# Tuning an antibody Fv against ferrous iron transport protein A

This site on bacterial ferrous iron transport protein A posed a mixed chemical problem. A hydrophobic helix end and loop lay beside strands bearing both positive and negative charges, so one antibody had to suit two quite different surfaces. All structures and binding effects below were inferred by computation, not observed in experiments.

Target sequence: MRIQMTTLKELPVGGKALIRKVGGNPVLKKRLLIMGVVPGTRVSVDNVAPLGDPIDIALKGFHLSLRKEEAEFIEVEVL

Starting Fv: VH: QVQLQQSGSELVRPGASVKLSCKASGYTFTFYYMHWVKQRPGQGLEWIGTIFSGNGAAYYDEKFKNKATLTVDTSSSTAFMQLSSLTSEDSAVYFCTRDDYDEGGVYYFAYWGQGTLVTVSA VL: QAVVTQESALTTSPGETVTLTCRSSTGAVTDHIPLNWVQEKPDHFFTGLIGDRSNRAPGVPARFSGSLIGHKAALTITGAQTEDESVYFCALITVDGDVFGGGTKLTVL

Folding the sequences together gives this model.
């Protein structure tokens, strides 16, 4: 239907998305890329801690916990 | 320019194991997923599994999770697939293939190695 | 789990327009479901043609285009050339794994 773009920070628990862009400062961007947060990756949000941080995500093959300030720089297409 | 150079053909006996290699060049190895794909003669393509070269996390199609093991060596920019307990059903050409991505989108299976023929013969 | 279905073979002539289709057993193919097209030339020479959102991969000739027709993905070759004689696979990328279609053998006579 409609293409919906948002950030990983705003994706609700159980939400599924395609990573489209990884932003942030160069150091953060490199760390995210090495952790497997790359364009084309399928992700879902498994859990969000009570204070909104950390955000637990599933990537194909493994799981990560992200700070909300990391997740806000990860642009996703909602699936 | 992206290149994926695969190891040479293998002639092996049933019950043995084989380790295939895929040497990558022309890009930052640790920033991409690498897929492995099987093609039997006269048949289509089967996805075996995928590994992220940056951390070695791998996932597999259900049919191959007890057959194939994917690893990487980041110092040599090389991906590996080990096939165990070989049978005649494992005789095939095996490919490594890498996705691509840019600001316009994602191109799955964009670059392919030349393939490695594995023949399992008694 | 999904089954991806393609025409087994199609024949065309130089200069003609031909369309290959790809359908998933699990439902519609949309801009949100990644579907890619791959070409196999003789001696196992594979290259990616069409990415998600039907974008042509860099370096692919302009005569190749991807689209959605109804609930199927389509690969159209406008003005087919003899070197386009190949096997064309579509690949469906899902959360449960990746699935290739059976491939369409295109003959250009």
């Amino acid at each position: 239907m409609r293409i919906q773009m948002t950030t990983l920070k705003e994706l609700p628990v159980g939400g599924k998305a395609l990573i489209r862009k990884v932003g942030g400062n160069p150091v953060l961007k490199k760390r995210l890329l090495i952790m497997g947060v790359v364009p084309g990756t399928r992700v879902s949000v498994d859990n969000v801690a009570p204070l909104g941080d950390p955000i637990d995500i599933a990537l194909k093959g493994f799981h990560l916990s992200l700070r909300k300030e990391e997740a806000e720089f990860i642009e996703v297409e909602v699936l | 320019q992206v290149q994926l150079q695969q190891s040479g053909s293998e002639l092996v006996r049933p019950g043995a194991s084989v380790k295939l290699s895929c040497k990558a060049s022309g890009y930052t190895f640790t920033f991409y997923y690498m897929h492995w794909v099987k093609q039997r003669p006269g048949q289509g393509l089967e996805w075996i599994g995928t590994i992220f070269s940056g951390n070695g996390a791998a996932y597999y199609d259900e049919k191959f999770k007890n057959k194939a093991t994917l690893t990487v060596d980041t110092s040599s920019s090389t991906a590996f697939m080990q096939l165990s307990s070989l049978t005649s059903e494992d005789s095939a050409v095996y490919f490594c293939t890498r996705d691509d991505y840019d600001e316009g989108g994602v191109y799955y299976f964009a670059y392919w190695g030349q393939g490695t023929l594995v023949t399992v013969s008694a | 789990q999904a089954v991806v279905t393609q025409e087994s073979a199609l024949t065309t002539s130089p200069g003609e327009t031909v369309t290959l289709t790809c359908r998933s057993s699990t439902g519609a193919v949309t801009d949100h479901i990644p579907l890619n097209w791959v070409q196999e030339k003789p001696d196992h020479f594979f290259t990616g043609l069409i990415g998600d959102r039907s974008n042509r991969a860099p370096g692919v000739p302009a005569r190749f285009s991807g689209s959605l027709i109804g609930h199927k993905a389509a690969l159209t070759i406008t003005g087919a050339q003899t070197e386009d004689e190949s096997v064309y696979f579509c690949a469906l990328i899902t959360v449960d794994g990746d699935v290739f279609g059976g491939g369409t053998k295109l003959t250009v006579l």

Numbering is sequential along each chain and follows no antibody scheme. Initially, the heavy chain covered the target's L33 to T41 stretch and F62, while the light chain faced target R20, R42, K60 and E77. Each mutant was built on, and compared with, the best design so far, called the baseline.

## 1. Heavy-chain Y33E

Y33E was predicted to be strongly deleterious. The CDR-H1 tyrosine had rested against target V38 and T41, whereas the mutant could not be placed reliably on the target. Burying a carboxylate beside this largely nonpolar patch was probably costly.

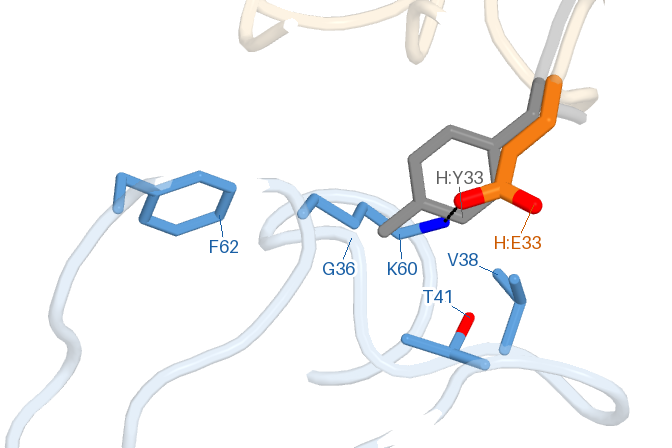
Heavy-chain Y33E near target V38 and T41, with the old side chain gray, the new one orange and target residues blue. These views use one predicted model apiece and draw its polar contacts as dashes; a bond that most other predictions lack is treated as absent in the text.

## 2. Light-chain D52A

D52A underperformed badly in silico. The CDR-L2 aspartate had formed a salt bridge with target R20, and alanine made no lasting contact. As the only mutation, it suggested that this charge pair mattered.

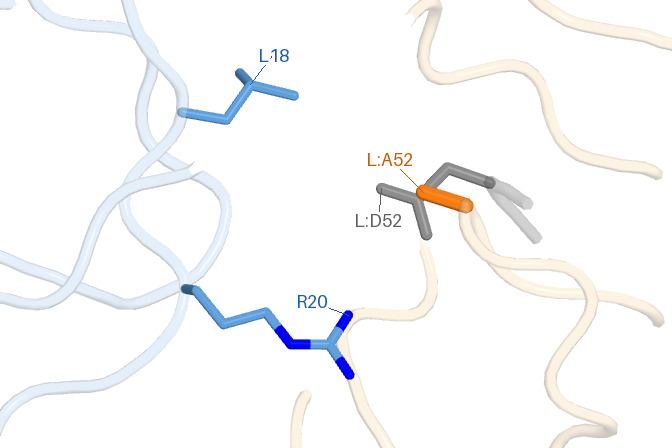
Light-chain D52A beside target L18 and R20.

## 3. Heavy-chain T30I + light-chain V95F

T30I+V95F was predicted to be beneficial and became the baseline. In CDR-L3, valine had touched only target R42, while phenylalanine also reached K16 and V43. Neighbouring light-chain T94 gained a backbone hydrogen bond to target R42. Heavy-chain position 30 merely grazed the target before and after, so the larger ring seemed the likelier contributor, although neither mutation was tested alone.

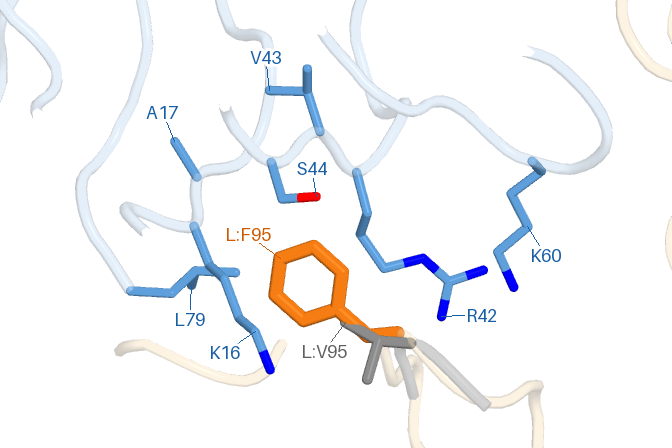
Light-chain V95F among target K16, R42 and V43.

## 4. Heavy-chain A57I + light-chain D98E

The prediction for A57I+D98E was neutral, so the baseline stayed. Isoleucine added target G61 to alanine's contact with F62. Light-chain D98, by now paired with target R42, gave way to a longer acid that bridged both R42 and K60. These extra contacts brought no evident advantage.

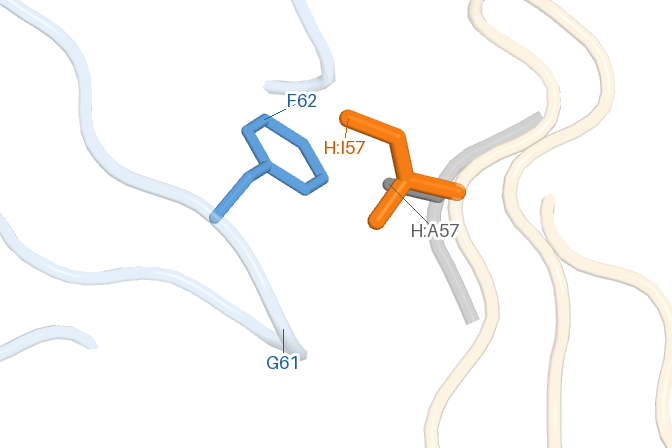
Heavy-chain A57I next to target G61 and F62.

## 5. Heavy-chain F52V+N55Y

F52V+N55Y matched the baseline in silico and was not kept. The CDR-H2 phenylalanine had covered target I34, M35, G36 and F62, of which valine retained only F62. The new tyrosine, replacing a marginal asparagine contact, lay against target M35 and F62 and formed a backbone-to-backbone hydrogen bond with I34. One mutation may have compensated for the other.

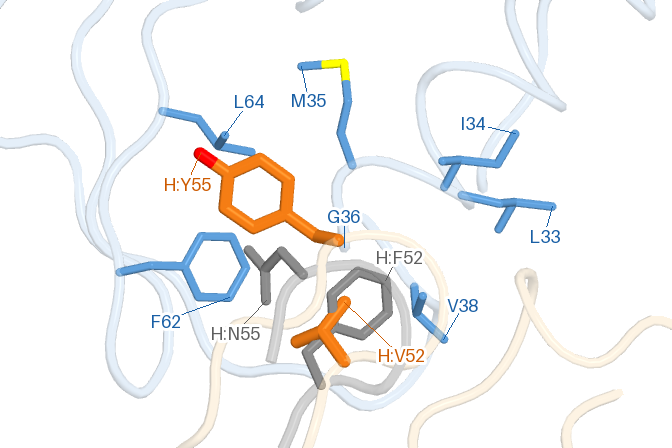
Heavy-chain F52V+N55Y around target I34, M35 and F62.

## 6. Heavy-chain E103D

E103D was predicted to be harmless but was not adopted. Neither acid held a steady contact with the target, which probably explained why shortening this CDR-H3 side chain mattered so little.

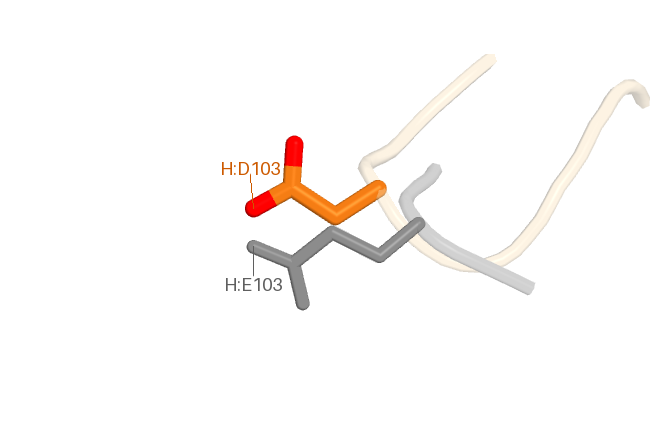
Heavy-chain E103D, with no target residue near enough to draw.

## 7. Heavy-chain I30W + light-chain D52R

In silico, I30W+D52R underperformed the baseline. Tryptophan lost isoleucine's faint contact with target I34, and arginine traded the salt bridge to target R20 for one to E77. Given D52A, leaving R20 without its acid was a plausible cause, though the tryptophan could have contributed.

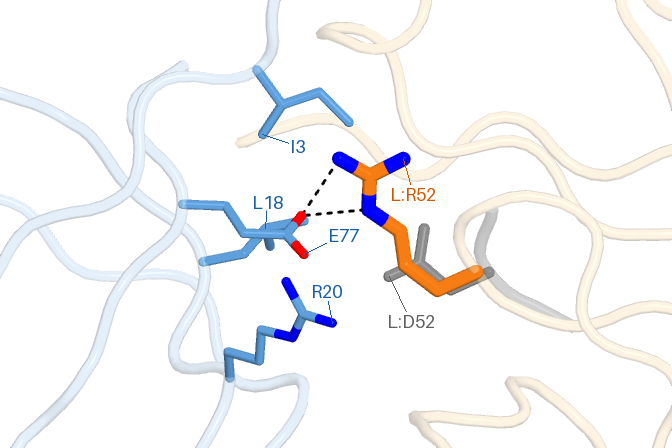
Light-chain D52R with target R20 and E77.

## 8. Heavy-chain F31V+Y108E

F31V+Y108E was predicted to be harmful. Valine still met target L33 and I34 but no longer reached K30. The CDR-H3 tyrosine had leaned on target G40 and hydrogen-bonded to its backbone, whereas glutamate hardly reached it. Either loss could have been responsible.

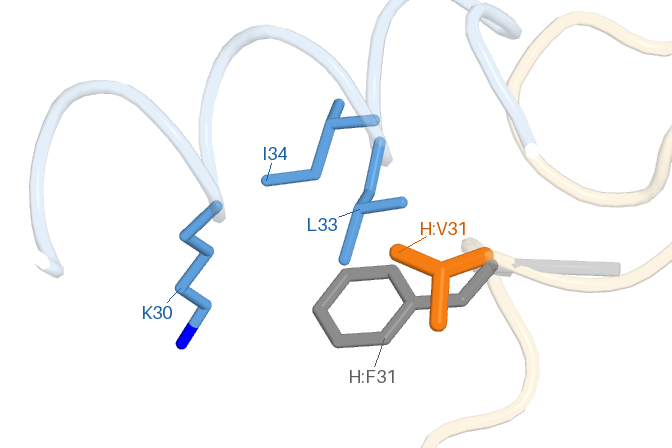
Heavy-chain F31V against target K30, L33 and I34.

## 9. Heavy-chain Y59M+Y108F

Y59M+Y108F came out neutral in the predictions and was set aside. Methionine kept the contact with target K60 but lost G61. Phenylalanine stayed on target G40 without the hydrogen bond, suggesting that the hydroxyl was dispensable in this background.

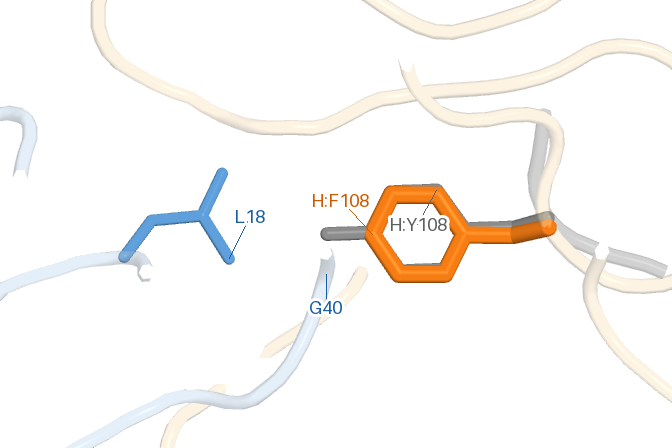
Heavy-chain Y108F near target L18 and G40.

## 10. Light-chain P34L

P34L outperformed the baseline in silico and was carried forward. The contacts did not explain this, since proline had touched target L18 and leucine had no consistent partner. Replacing the rigid proline may have let CDR-L1 settle more comfortably.

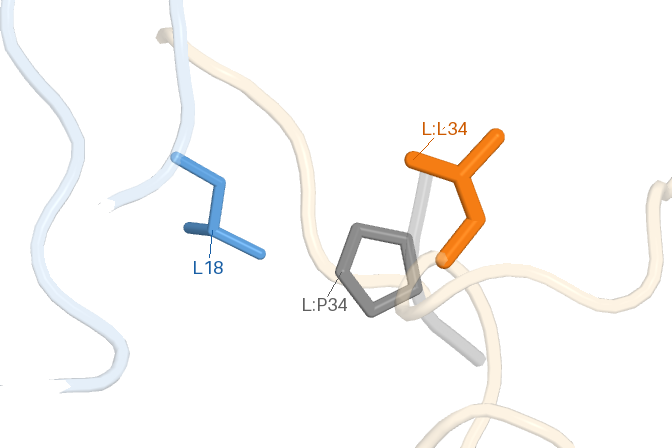
Light-chain P34L beside target L18.

## 11. Heavy-chain Y101W

Y101W was predicted to be neutral, and tyrosine stayed. The larger CDR-H3 ring remained on target P39 and exchanged V38 for L33, apparently an even trade of hydrophobic contacts.

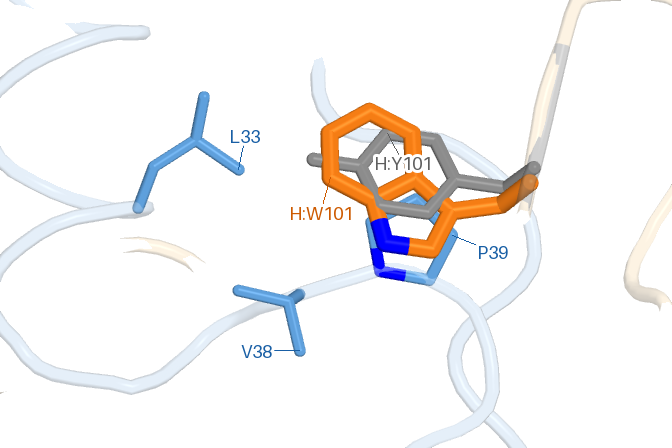
Heavy-chain Y101W among target L33, V38 and P39.

## 12. Heavy-chain F52R

F52R was predicted to be very harmful. Arginine retained target G36 and F62 but lost I34 and M35, and several CDR-L3 contacts also disappeared. Unlike the valine tried earlier, it put a charge on a hydrophobic patch and had no new tyrosine nearby to compensate, which may explain the difference.

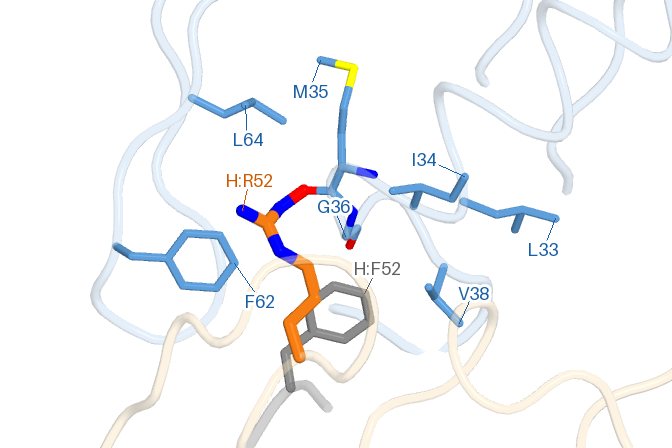
Heavy-chain F52R facing target I34, M35, G36 and F62.

## 13. Heavy-chain Y33N

Y33N performed on a par with the baseline in silico and was not retained. Tyrosine had contacted target V38, T41 and F62 and hydrogen-bonded to the G36 backbone. Asparagine kept V38 and hydrogen-bonded to T41. This implied that Y33E had suffered more from its charge than from losing the ring.

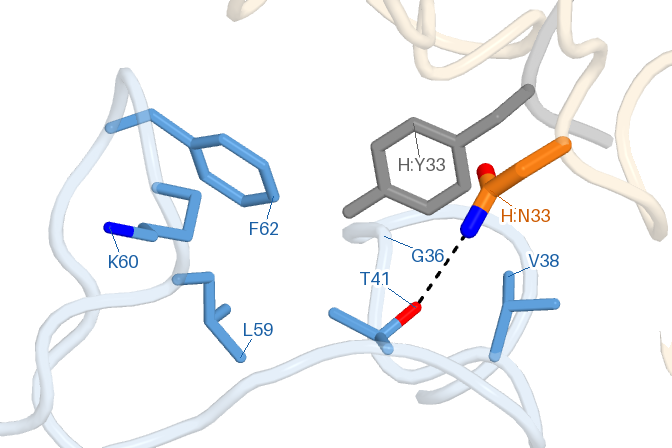
Heavy-chain Y33N near target G36, V38 and T41.

## 14. Heavy-chain G54M + light-chain F95I

G54M+F95I underperformed by a wide margin in silico. Where glycine had made no stable contact, methionine reached target L33 and I34, but heavy-chain F31 and F52 both lost their hold on I34. Isoleucine kept target K16, R42 and V43, lost S44 and added a backbone hydrogen bond to K60. Crowding at the helix, loss of the aromatic ring, or both could have been to blame.

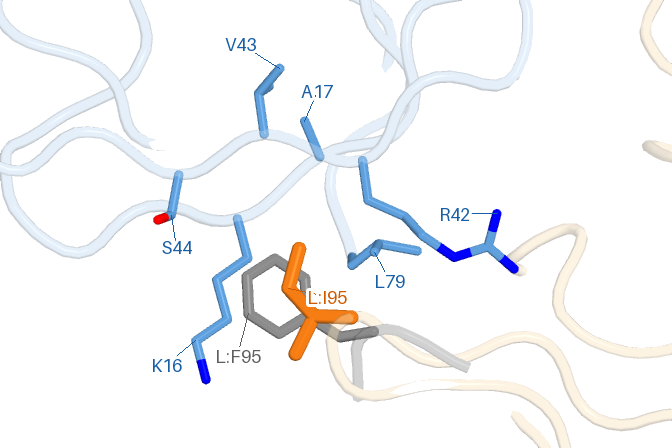
Light-chain F95I with target K16, R42, V43 and S44.

## 15. Light-chain H32R+D98F

H32R+D98F was predicted to be helpful and became the baseline. Histidine had rested on target I3, whereas arginine formed a salt bridge with E77 despite lying near the like-charged R20. Phenylalanine gave up aspartate's salt bridge to target R42 and only brushed that residue. Meanwhile, light-chain D96 paired with target K60, and light-chain G97 gained a backbone hydrogen bond to target R42. The benefit could have come from either loop.

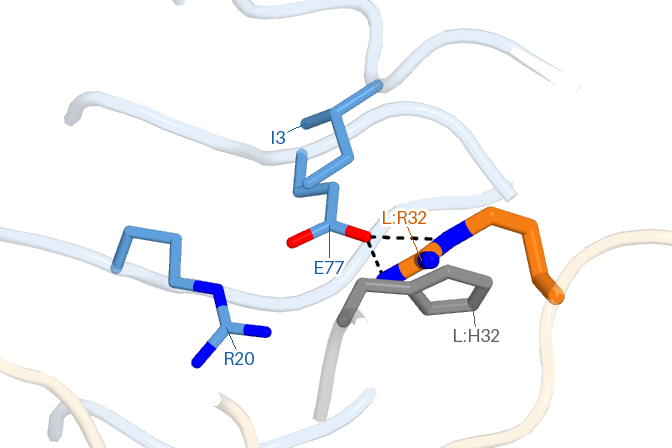
Light-chain H32R near target I3, R20 and E77, with the old binder laid onto the new pose.

## 16. Light-chain R53E

The prediction for R53E was strongly deleterious. Arginine had lain against target R20, despite their like charges, while bridging to E77. Glutamate paired with R20 instead, and heavy-chain F52 lost target M35 and F62. With light-chain D52 already serving R20, a second acid was probably a poor exchange for the E77 bridge.

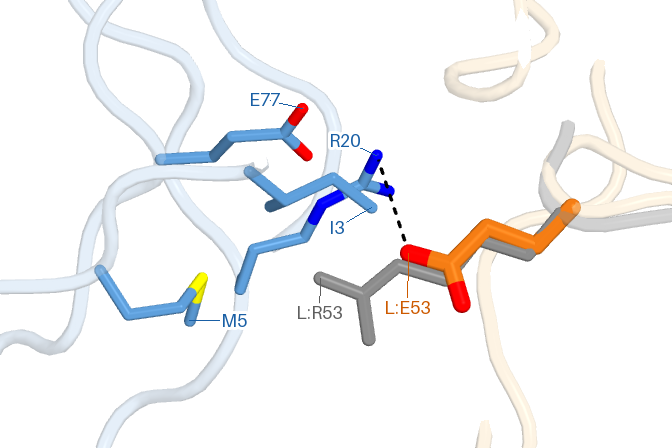
Light-chain R53E beside target R20 and E77.

## 17. Heavy-chain Y101W+Y108F

Y101W+Y108F underperformed severely in silico. The tyrosines had held target P39 and G40, but neither replacement kept a steady contact, and the binder shifted. Both mutations had appeared in neutral mutants on earlier baselines, so either their combination or the changed background may have exhausted that tolerance.

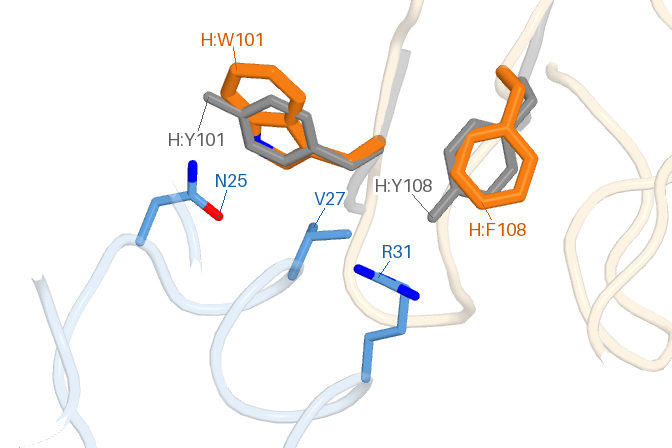
Heavy-chain Y101W+Y108F near target N25, V27 and R31, with the old binder laid onto the new pose.

## The resulting design and what the target favors

Mutant 15 was the best overall and far outperformed the starting Fv in silico. It carried heavy-chain T30I and light-chain H32R+P34L+V95F+D98F, and its interface was modelled with confidence.

Final Fv: VH: QVQLQQSGSELVRPGASVKLSCKASGYTFIFYYMHWVKQRPGQGLEWIGTIFSGNGAAYYDEKFKNKATLTVDTSSSTAFMQLSSLTSEDSAVYFCTRDDYDEGGVYYFAYWGQGTLVTVSA VL: QAVVTQESALTTSPGETVTLTCRSSTGAVTDRILLNWVQEKPDHFFTGLIGDRSNRAPGVPARFSGSLIGHKAALTITGAQTEDESVYFCALITFDGFVFGGGTKLTVL

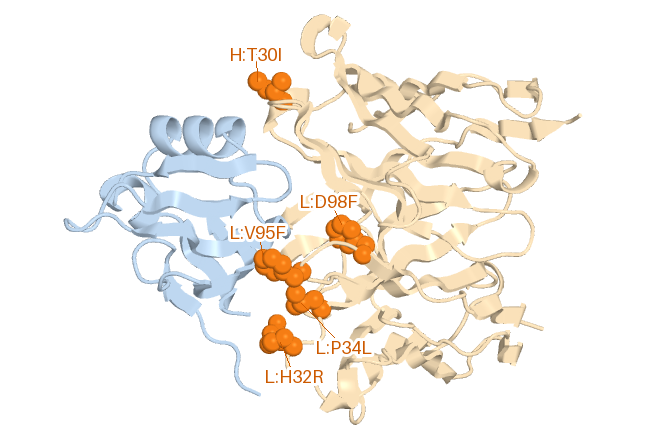
The whole final complex, with the target pale blue, the binder pale orange and side chains that differ from the start as orange spheres.

On the heavy chain, the predictions favored uncharged, mostly aromatic coverage. Heavy-chain F31 and F52 covered the target helix around I34, heavy-chain Y33 sat on target V38 and T41, and heavy-chain Y101 and Y108 held target P39 and G40. Asparagine was an acceptable substitute at position 33.

On the light chain, they favored matched charges: D52 for target R20, R53 and possibly R32 for target E77, and perhaps D96 for target K60. Light-chain F95 offered a broad aromatic surface around target R42, although its contribution was never isolated. Leucine was preferred to proline at light-chain position 34 for reasons the contacts did not reveal.

The predictions argued against glutamate at heavy-chain 33, arginine at heavy-chain 52, removing or reversing the CDR-L2 charges, and replacing heavy-chain Y101 and Y108 together. Overall, they favored keeping charge off the hydrophobic patch and giving target R20 and E77 each an oppositely charged partner.